# Tuning a nanobody against MraZ

The starting design was a nanobody modelled with all three CDR loops against MraZ, a bacterial transcriptional regulator. Every verdict on binding here rests on a computed structure and its predicted interface quality, with no experiment behind it.

Target sequence: MERFLGRHPKKIDAKGRVSIPAPFRAVLAHDGFEGLFCVRALWEPAVEAGGNALIAQIDAAVSGYDGFSPEHLHLAATLMGAGDTLSIDGEGRIVVPDWIREAAGITDEIVFVGLGQKFQFWAPEAFKAFEAKARAAAAELLARGREVRT

Starting nanobody, numbered sequentially rather than by an antibody scheme: QVQLQESGGGLVQAGGSLRLSCTVSGRLSFFSYLGWFRQAAGKGREFVAAMRVILGTTYHTDSVKGRFTISKDSAKNTMYLQMNSLKPEDTAVYYCAHRIAGLNIDDPSRYINWGQGTQVTVSS

Predicted structure:
Amino acid sequence: MERFLGRHPKKIDAKGRVSIPAPFRAVLAHDGFEGLFCVRALWEPAVEAGGNALIAQIDAAVSGYDGFSPEHLHLAATLMGAGDTLSIDGEGRIVVPDWIREAAGITDEIVFVGLGQKFQFWAPEAFKAFEAKARAAAAELLARGREVRT
Amino acid sequence: QVQLQESGGGLVQAGGSLRLSCTVSGRLSFFSYLGWFRQAAGKGREFVAAMRVILGTTYHTDSVKGRFTISKDSAKNTMYLQMNSLKPEDTAVYYCAHRIAGLNIDDPSRYINWGQGTQVTVSS
Repeated sequence: MERFLGRHPKKIDAKGRVSIPAPFRAVLAHDGFEGLFCVRALWEPAVEAGGNALIAQIDAAVSGYDGFSPEHLHLAATLMGAGDTLSIDGEGRIVVPDWIREAAGITDEIVFVGLGQKFQFWAPEAFKAFEAKARAAAAELLARGREVRT
Repeated sequence: QVQLQESGGGLVQAGGSLRLSCTVSGRLSFFSYLGWFRQAAGKGREFVAAMRVILGTTYHTDSVKGRFTISKDSAKNTMYLQMNSLKPEDTAVYYCAHRIAGLNIDDPSRYINWGQGTQVTVSS
């Protein structure tokens, strides 16, 4: 079972293209989706990316909400954006559209962040801030665990 | 399994109007598209129009832009193609089709499910 793992910084070239990390291209090839499916993340200043597994995860999450009305479904779709499929060229690169740059605050570099069945696009400074908060939260959780035991 | 059935075809004079219906059964994806294709005698399937089902965004080929309108009625699980200012060159079998998001919305090889087709004939 192939998974998107790790973090991979990549620079955007003069033509607005970025290379998808080689390990992530391998996972995409196994997934079988043609191209790269991208949607705005609901909870992070990031863009969700992947293939068939990502689409299935979203469909499952939407159908799993009791009382999810047509209005709520339409609102969720609007907040996540329209979703867009990007072409991957013969060199494993994508052209980064403006909506991804705007959604994630991306200028000249993308951090590709693996999340198992999907990955995310982050601006480097936004991801650094997220990592610092996550590290602090983990340290606090471990400290609380030790206090409970003692 | 998504299943599709077209209706509303027929014979109409040039300059006239016709509305096609596509009734959908089965579960659609959050990212489903429904499309209209047409096939004239001796030709391949040509893209006419498509709609992002949930968001309602529409796409039309240039030759029908301004004349054809794609719409939906979610309560009836039905997509429509309103065809106005019809020309003899619009004569074809019209197909409703379904796909999930991906590249090349106008490529018939990327559509998963197809209806049986409905004949539209435009006389001069």

CDR1 lay against the target's helices. Its R27 and S29 hydrogen-bonded to the target's S63 and D59, respectively. Nanobody F30 rested on V62, L73, A76, A77 and M80, with its backbone bonded to D59, while F31 met F37, V39, I55 and I58.

In CDR2, R52 bonded to the target's backbone at A82 and G83, I54 touched L73, and L55 covered A77 and A82. In CDR3, I100 met the target's I55, A101 met F37, and the G102 backbone bonded to T85. Nanobody L103 lay across E34 and the T85–S87 stretch, and R110 formed a salt bridge with E34.

## Trial 1: L55F

Substituting phenylalanine for L55 in CDR2 improved predicted binding. The ring kept leucine's contacts with the target's A77 and A82 and added G81. Alanine and glycine leave a shallow surface, which a broad, flat side chain probably covered better. Nanobody L28 and V53 also reached the target's G67, and R27 bonded to the D59 backbone. This variant became the parent sequence, the base for further substitutions.

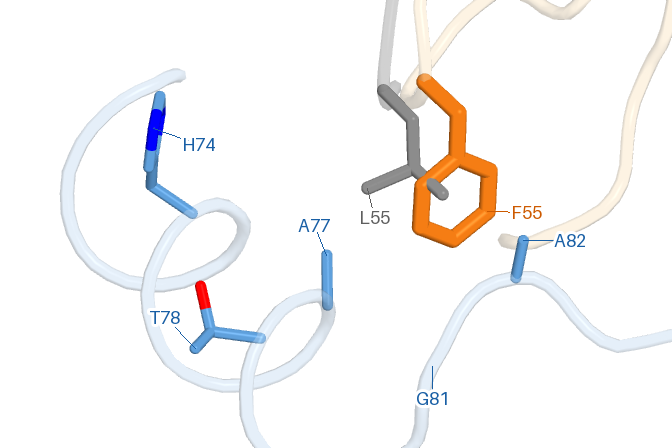
L55F beside target A77, G81 and A82, with the old side chain in gray, the new one in orange and target residues in blue. Dashes in these pictures mark polar contacts in a single prediction; some don't hold up in repeat predictions, and the text doesn't count them.

## Trial 2: L28I

With L28I in CDR1, predicted binding was reduced. Leucine had touched the target's G67 and F68, but isoleucine kept only F68. Nanobody R52 also lost hold of A82, and R27 of the D59 backbone. Branching closer to the main chain may have changed how the loop settled.

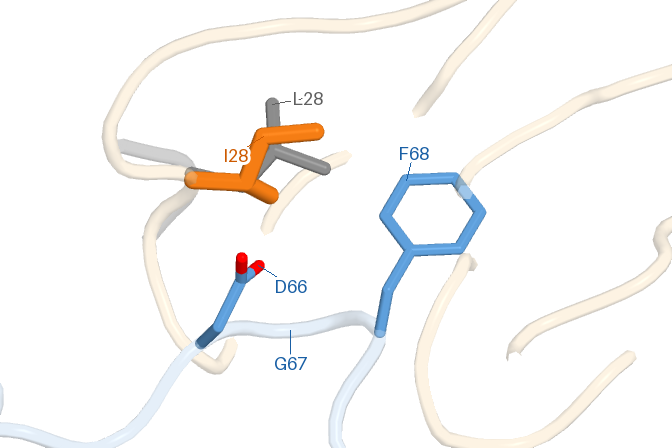
L28I with target D66, G67 and F68.

## Trial 3: G102S

The CDR3 substitution G102S sharply reduced predicted binding. Glycine had only grazed the target's F33 and T85, yet with serine the complex could not be modelled reliably. The site may lack room for a side chain, or need a backbone shape that glycine adopts most easily.

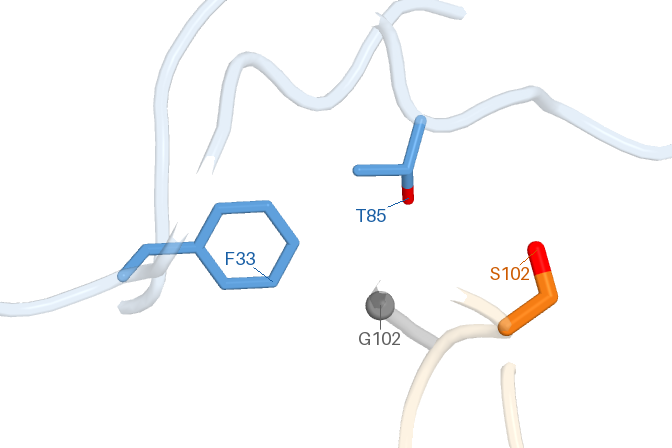
G102S laid onto the parent's pose, near target F33 and T85.

## Trial 4: R27P, L28A and G102L

Together, R27P and L28A in CDR1 and G102L in CDR3 greatly reduced predicted binding. No dependable pose emerged. In the parent, R27 had met the target's D59 and S63, and L28 had met G67 and F68. Replacing G102 had been damaging on its own, though the CDR1 changes could have contributed.

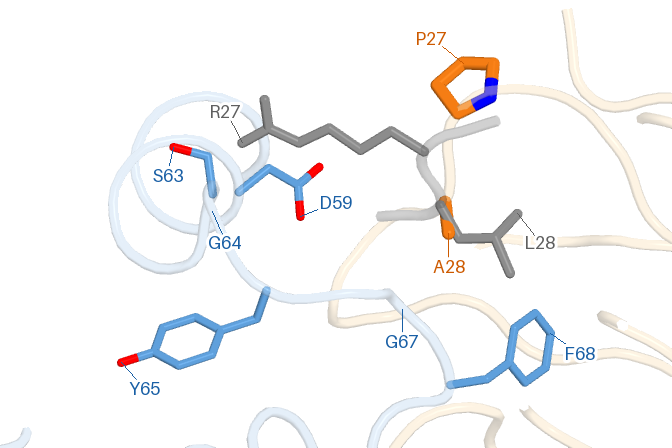
R27P and L28A near target D59, S63, G67 and F68.

## Trial 5: F30I

Predicted binding was much reduced by F30I in CDR1. Isoleucine still touched the target's V62, A76 and M80, but lost L73, A77 and the backbone hydrogen bond to D59. Nanobody R27, L28 and R52 lost contacts too, although F31 gained M80. Being hydrophobic was apparently not enough: this patch between helices seemed to need phenylalanine's reach and shape.

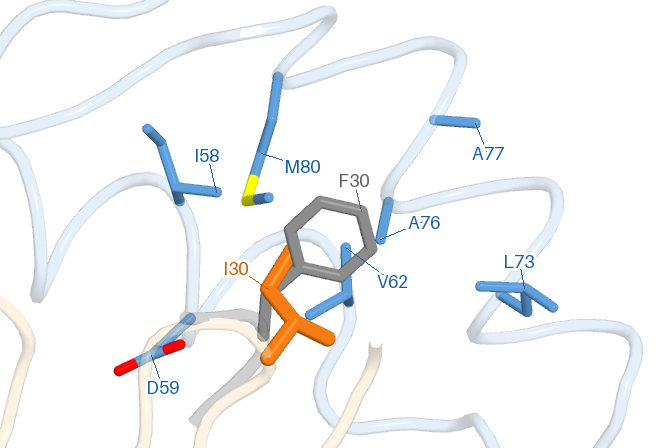
F30I among target D59, V62, L73, A76, A77 and M80.

## Trial 6: R27S

R27S in CDR1 left predicted binding essentially unchanged. Arginine had bonded to the target's D59 backbone and leaned on S63, whereas serine made no lasting contact. Meanwhile, nanobody F55 gained the target's A76. Arginine's contacts may have been worth little, as often happens when water competes for polar groups. The parent kept R27.

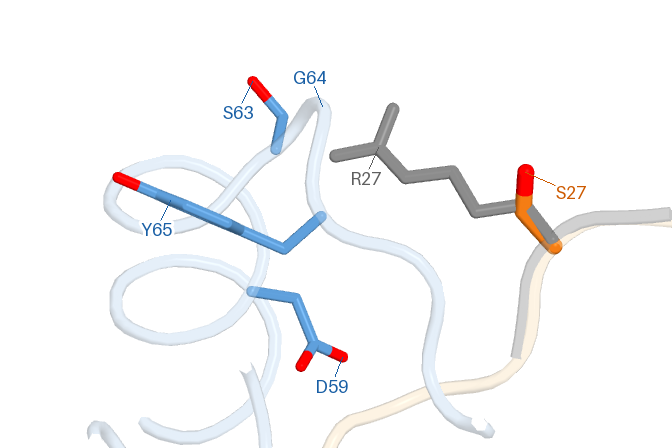
R27S near target D59, S63, G64 and Y65.

## Trial 7: R110Y

Placing tyrosine at R110 in CDR3 reduced predicted binding. The salt bridge to the target's E34 gave way to simple packing. Nanobody N104 gained a hydrogen bond to E34 and L103 reached L86, while R27 lost its bond to D59. The new contacts seemingly could not replace a positive charge facing the glutamate.

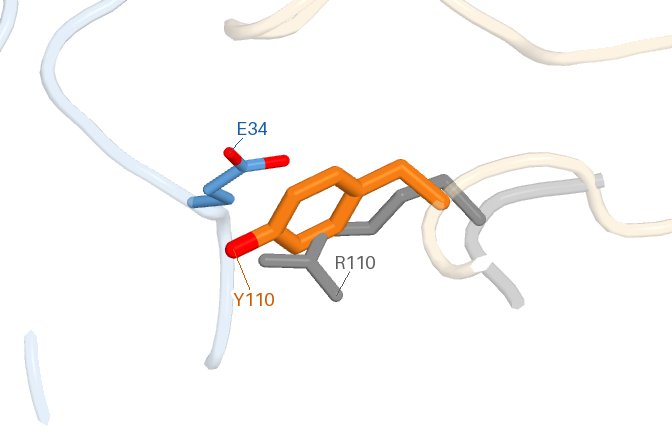
R110Y beside target E34.

## Trial 8: A101L

A101L in CDR3 reduced predicted binding heavily. Alanine's methyl group had sat against the target's F37, and the leucine variant had no trustworthy pose. Crowding is a plausible cause, since leucine needs considerably more space against the same ring.

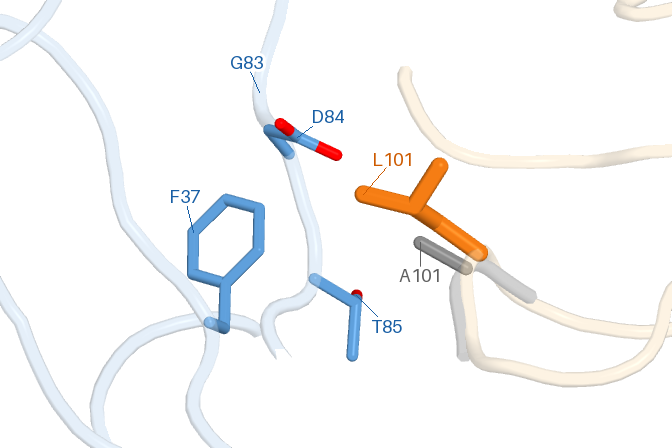
A101L near target F37, G83, D84 and T85.

## Trial 9: L103H

When histidine replaced L103 in CDR3, predicted binding was strongly reduced. Leucine had lain on the target's E34, T85 and S87. Histidine sat instead by G83, D84 and W99, with a backbone-to-backbone hydrogen bond to G83. Nanobody R52 lost A82 and V53 lost G67, suggesting that leucine had helped hold the wider interface in position.

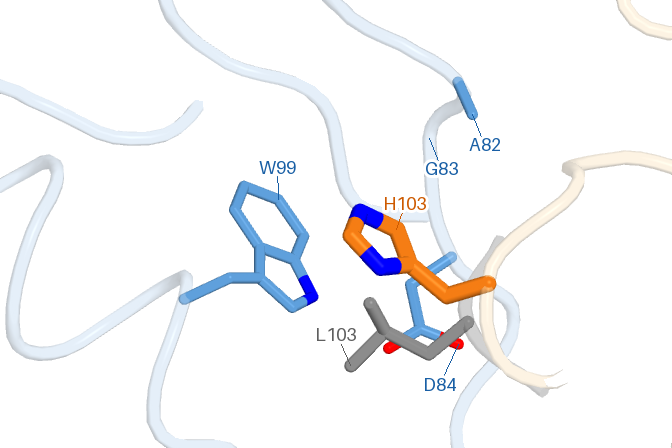
L103H with the parent laid onto the new pose, near target A82, G83, D84 and W99.

## Trial 10: R110W

R110W in CDR3 reduced predicted binding. In place of arginine's salt bridge, tryptophan packed against the target's E34 and hydrogen-bonded to it. Nanobody N104 bonded to E34 as well, while V53 lost G67. Both neutral aromatics had now fallen short, pointing to charge as the useful feature here.

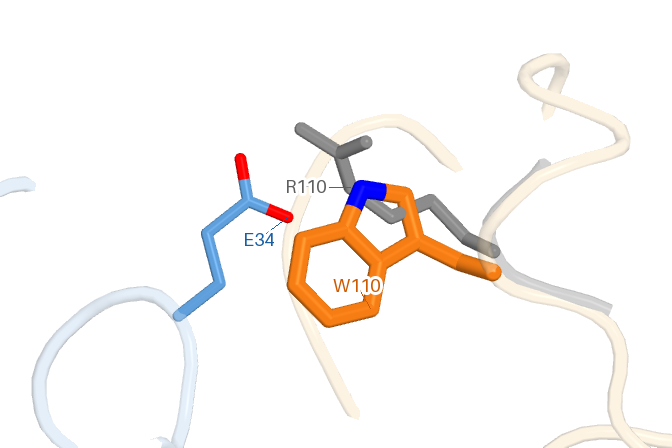
R110W beside target E34.

## Trial 11: S29N

Predicted binding improved with S29N in CDR1. Serine had hydrogen-bonded to the target's D59, while asparagine packed against it. Nanobody R27 traded its bond to the D59 backbone for a salt bridge with the side chain, and V24 and L28 let go of F68 and G67, respectively. The new charge pair may explain the gain, although R27 had been dispensable in its earlier arrangement. S29N joined the parent sequence.

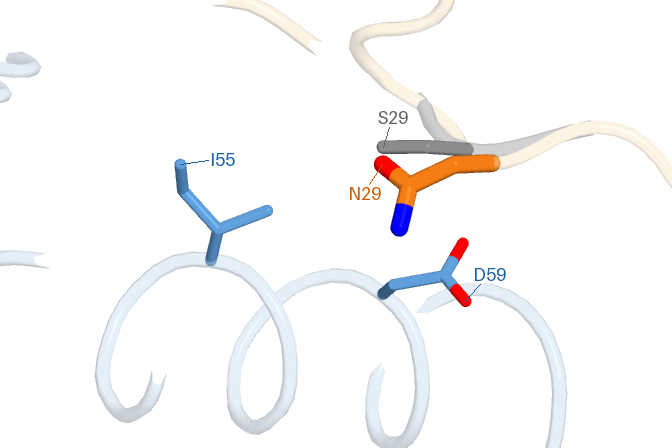
S29N near target I55 and D59.

## Trial 12: R27K, L28H and A101W

Combining R27K and L28H in CDR1 with A101W in CDR3 greatly reduced predicted binding. The nanobody could not be placed with confidence. In the parent, R27 had bonded to the target's D59 and S63, L28 had only brushed D59, and A101 had rested on F37. Crowding by tryptophan would fit the A101L result, but this trial could not separate the substitutions.

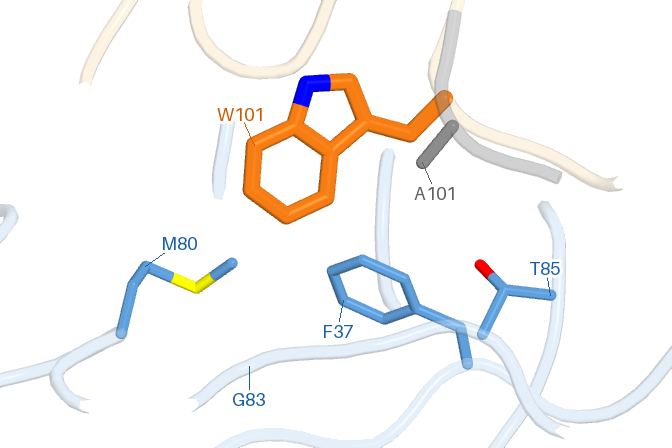
A101W near target F37, M80, G83 and T85.

## Trial 13: F30W, R52Y and A101P

F30W, R52Y and A101P, one in each CDR, left predicted binding far weaker. The pose shifted, and nanobody R27 reached the target's backbone at S63 and Y65. W30 retained I58, V62, M80 and the bond to D59, and touched A76, but lost L73 and A77. Y52 bonded to the A82 backbone without arginine's packing, and P101 added the target's I55 to F37. Losing L73 and A77 echoed F30I, though any of the changes could have been responsible.

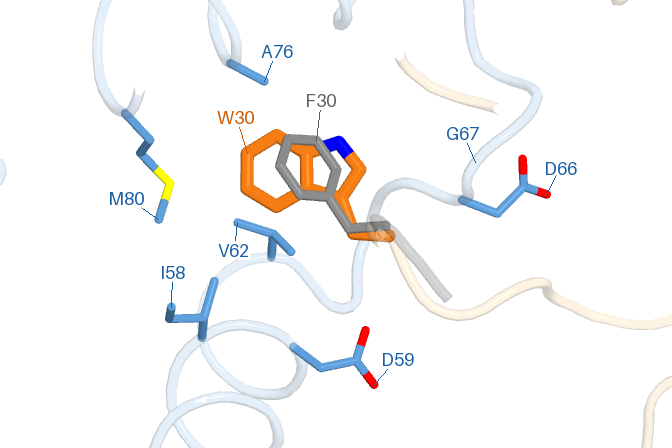
F30W among target I58, D59, V62, A76 and M80.

## Trial 14: R52K, I54F and I112P

R52K and I54F in CDR2, together with I112P in CDR3, improved predicted binding. Lysine bonded to the target's G83 backbone, where arginine had engaged A82. F54 only skimmed L73 and A77, as isoleucine had, and position 112 had no stable target contact before or after. Nanobody N29 gained a hydrogen bond to D59. These modest changes did not clearly explain the improvement or single out a substitution. All three entered the parent sequence.

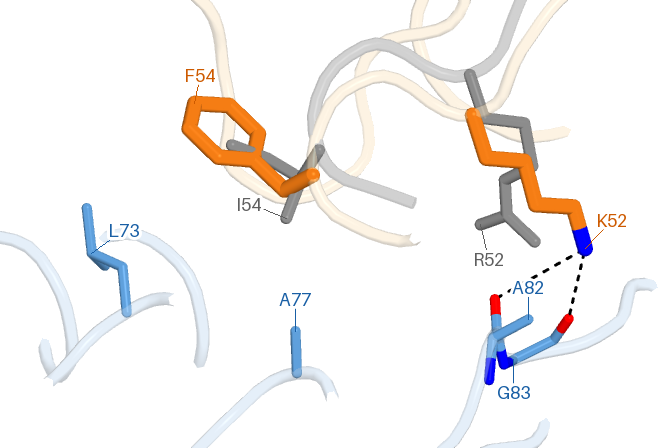
R52K and I54F near target L73, A77, A82 and G83.

## Trial 15: F30N, F55L and L103Y

With F30N, F55L and L103Y, spanning all three CDRs, predicted binding was severely reduced. No credible pose remained. F30N put a small polar group where a ring had covered the target's hydrophobic helical patch, F55L undid the earlier gain over A77, G81 and A82, and L103Y replaced the leucine on E34, T85 and S87. Each was a plausible contributor.

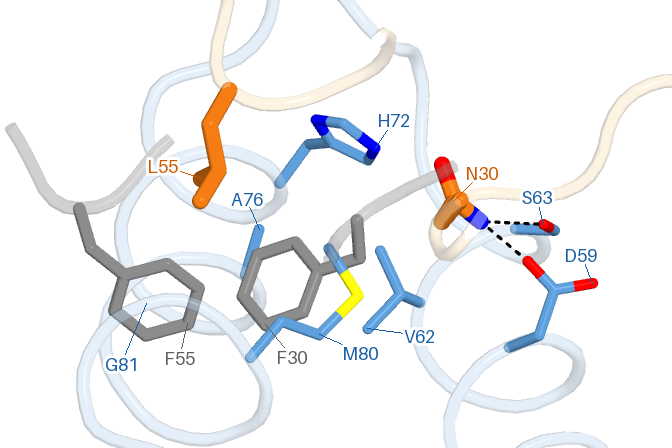
F30N and F55L near target D59, V62, A76, M80 and G81.

## Trial 16: N29L, F54W and F55W

N29L in CDR1, with F54W and F55W in CDR2, reduced predicted binding by a wide margin. Leucine still touched the target's D59 but could not supply asparagine's hydrogen bond. W54 lost the faint contact with L73 and A77, and W55 left A77 and merely brushed G81 to G83. Nanobody F30 also lost I58. The larger rings may have fitted poorly, though their effect could not be separated from that of N29L.

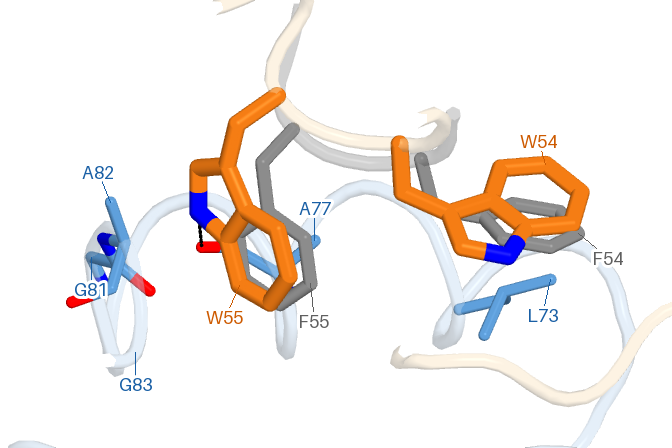
F54W and F55W near target L73, A77, G81, A82 and G83.

## The resulting design

The best design came from trial 14 and carried S29N, R52K, I54F, L55F and I112P. Its interface was modelled with confidence, and predicted binding was greatly improved over the start.

Final nanobody: QVQLQESGGGLVQAGGSLRLSCTVSGRLNFFSYLGWFRQAAGKGREFVAAMKVFFGTTYHTDSVKGRFTISKDSAKNTMYLQMNSLKPEDTAVYYCAHRIAGLNIDDPSRYPNWGQGTQVTVSS

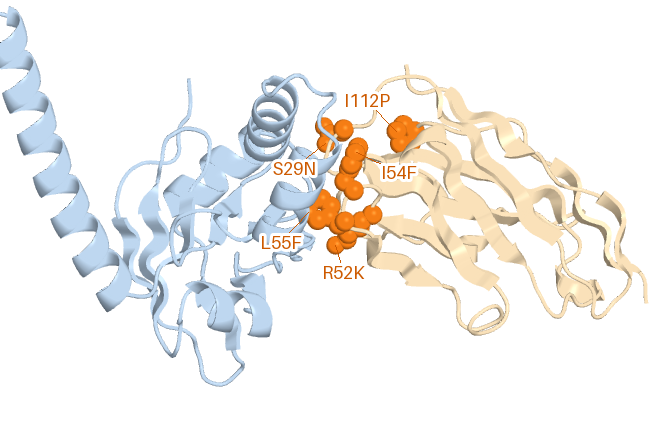
The final complex, with the target in pale blue, the nanobody in pale orange and side chains that differ from the start as orange spheres.

## What MraZ wants from a binder

The predictions favor phenylalanine at binder position 30, on the helical patch around the target's V62, L73, A76 and A77, and at position 55, over A77, G81 and A82. Binder F31 and I100 complete the hydrophobic contact around the target's I55, though neither was varied. CDR3 fared best with a small alanine at 101 against F37, glycine at 102, and leucine at 103 along E34, T85 and S87.

Among polar contacts, the models favor arginine at binder position 110 facing the target's E34, and asparagine at 29 beside D59. R27's salt bridge to D59 and K52's bond to the G83 backbone appeared in the best design, but neither was shown to be essential.

The changes to avoid, on these predictions, are added bulk at 101 or 102, a neutral aromatic at 110, isoleucine at 28 or 30, and histidine at 103. Tryptophan at 30, 54 or 55 also looks unpromising, though it was only tried in combinations.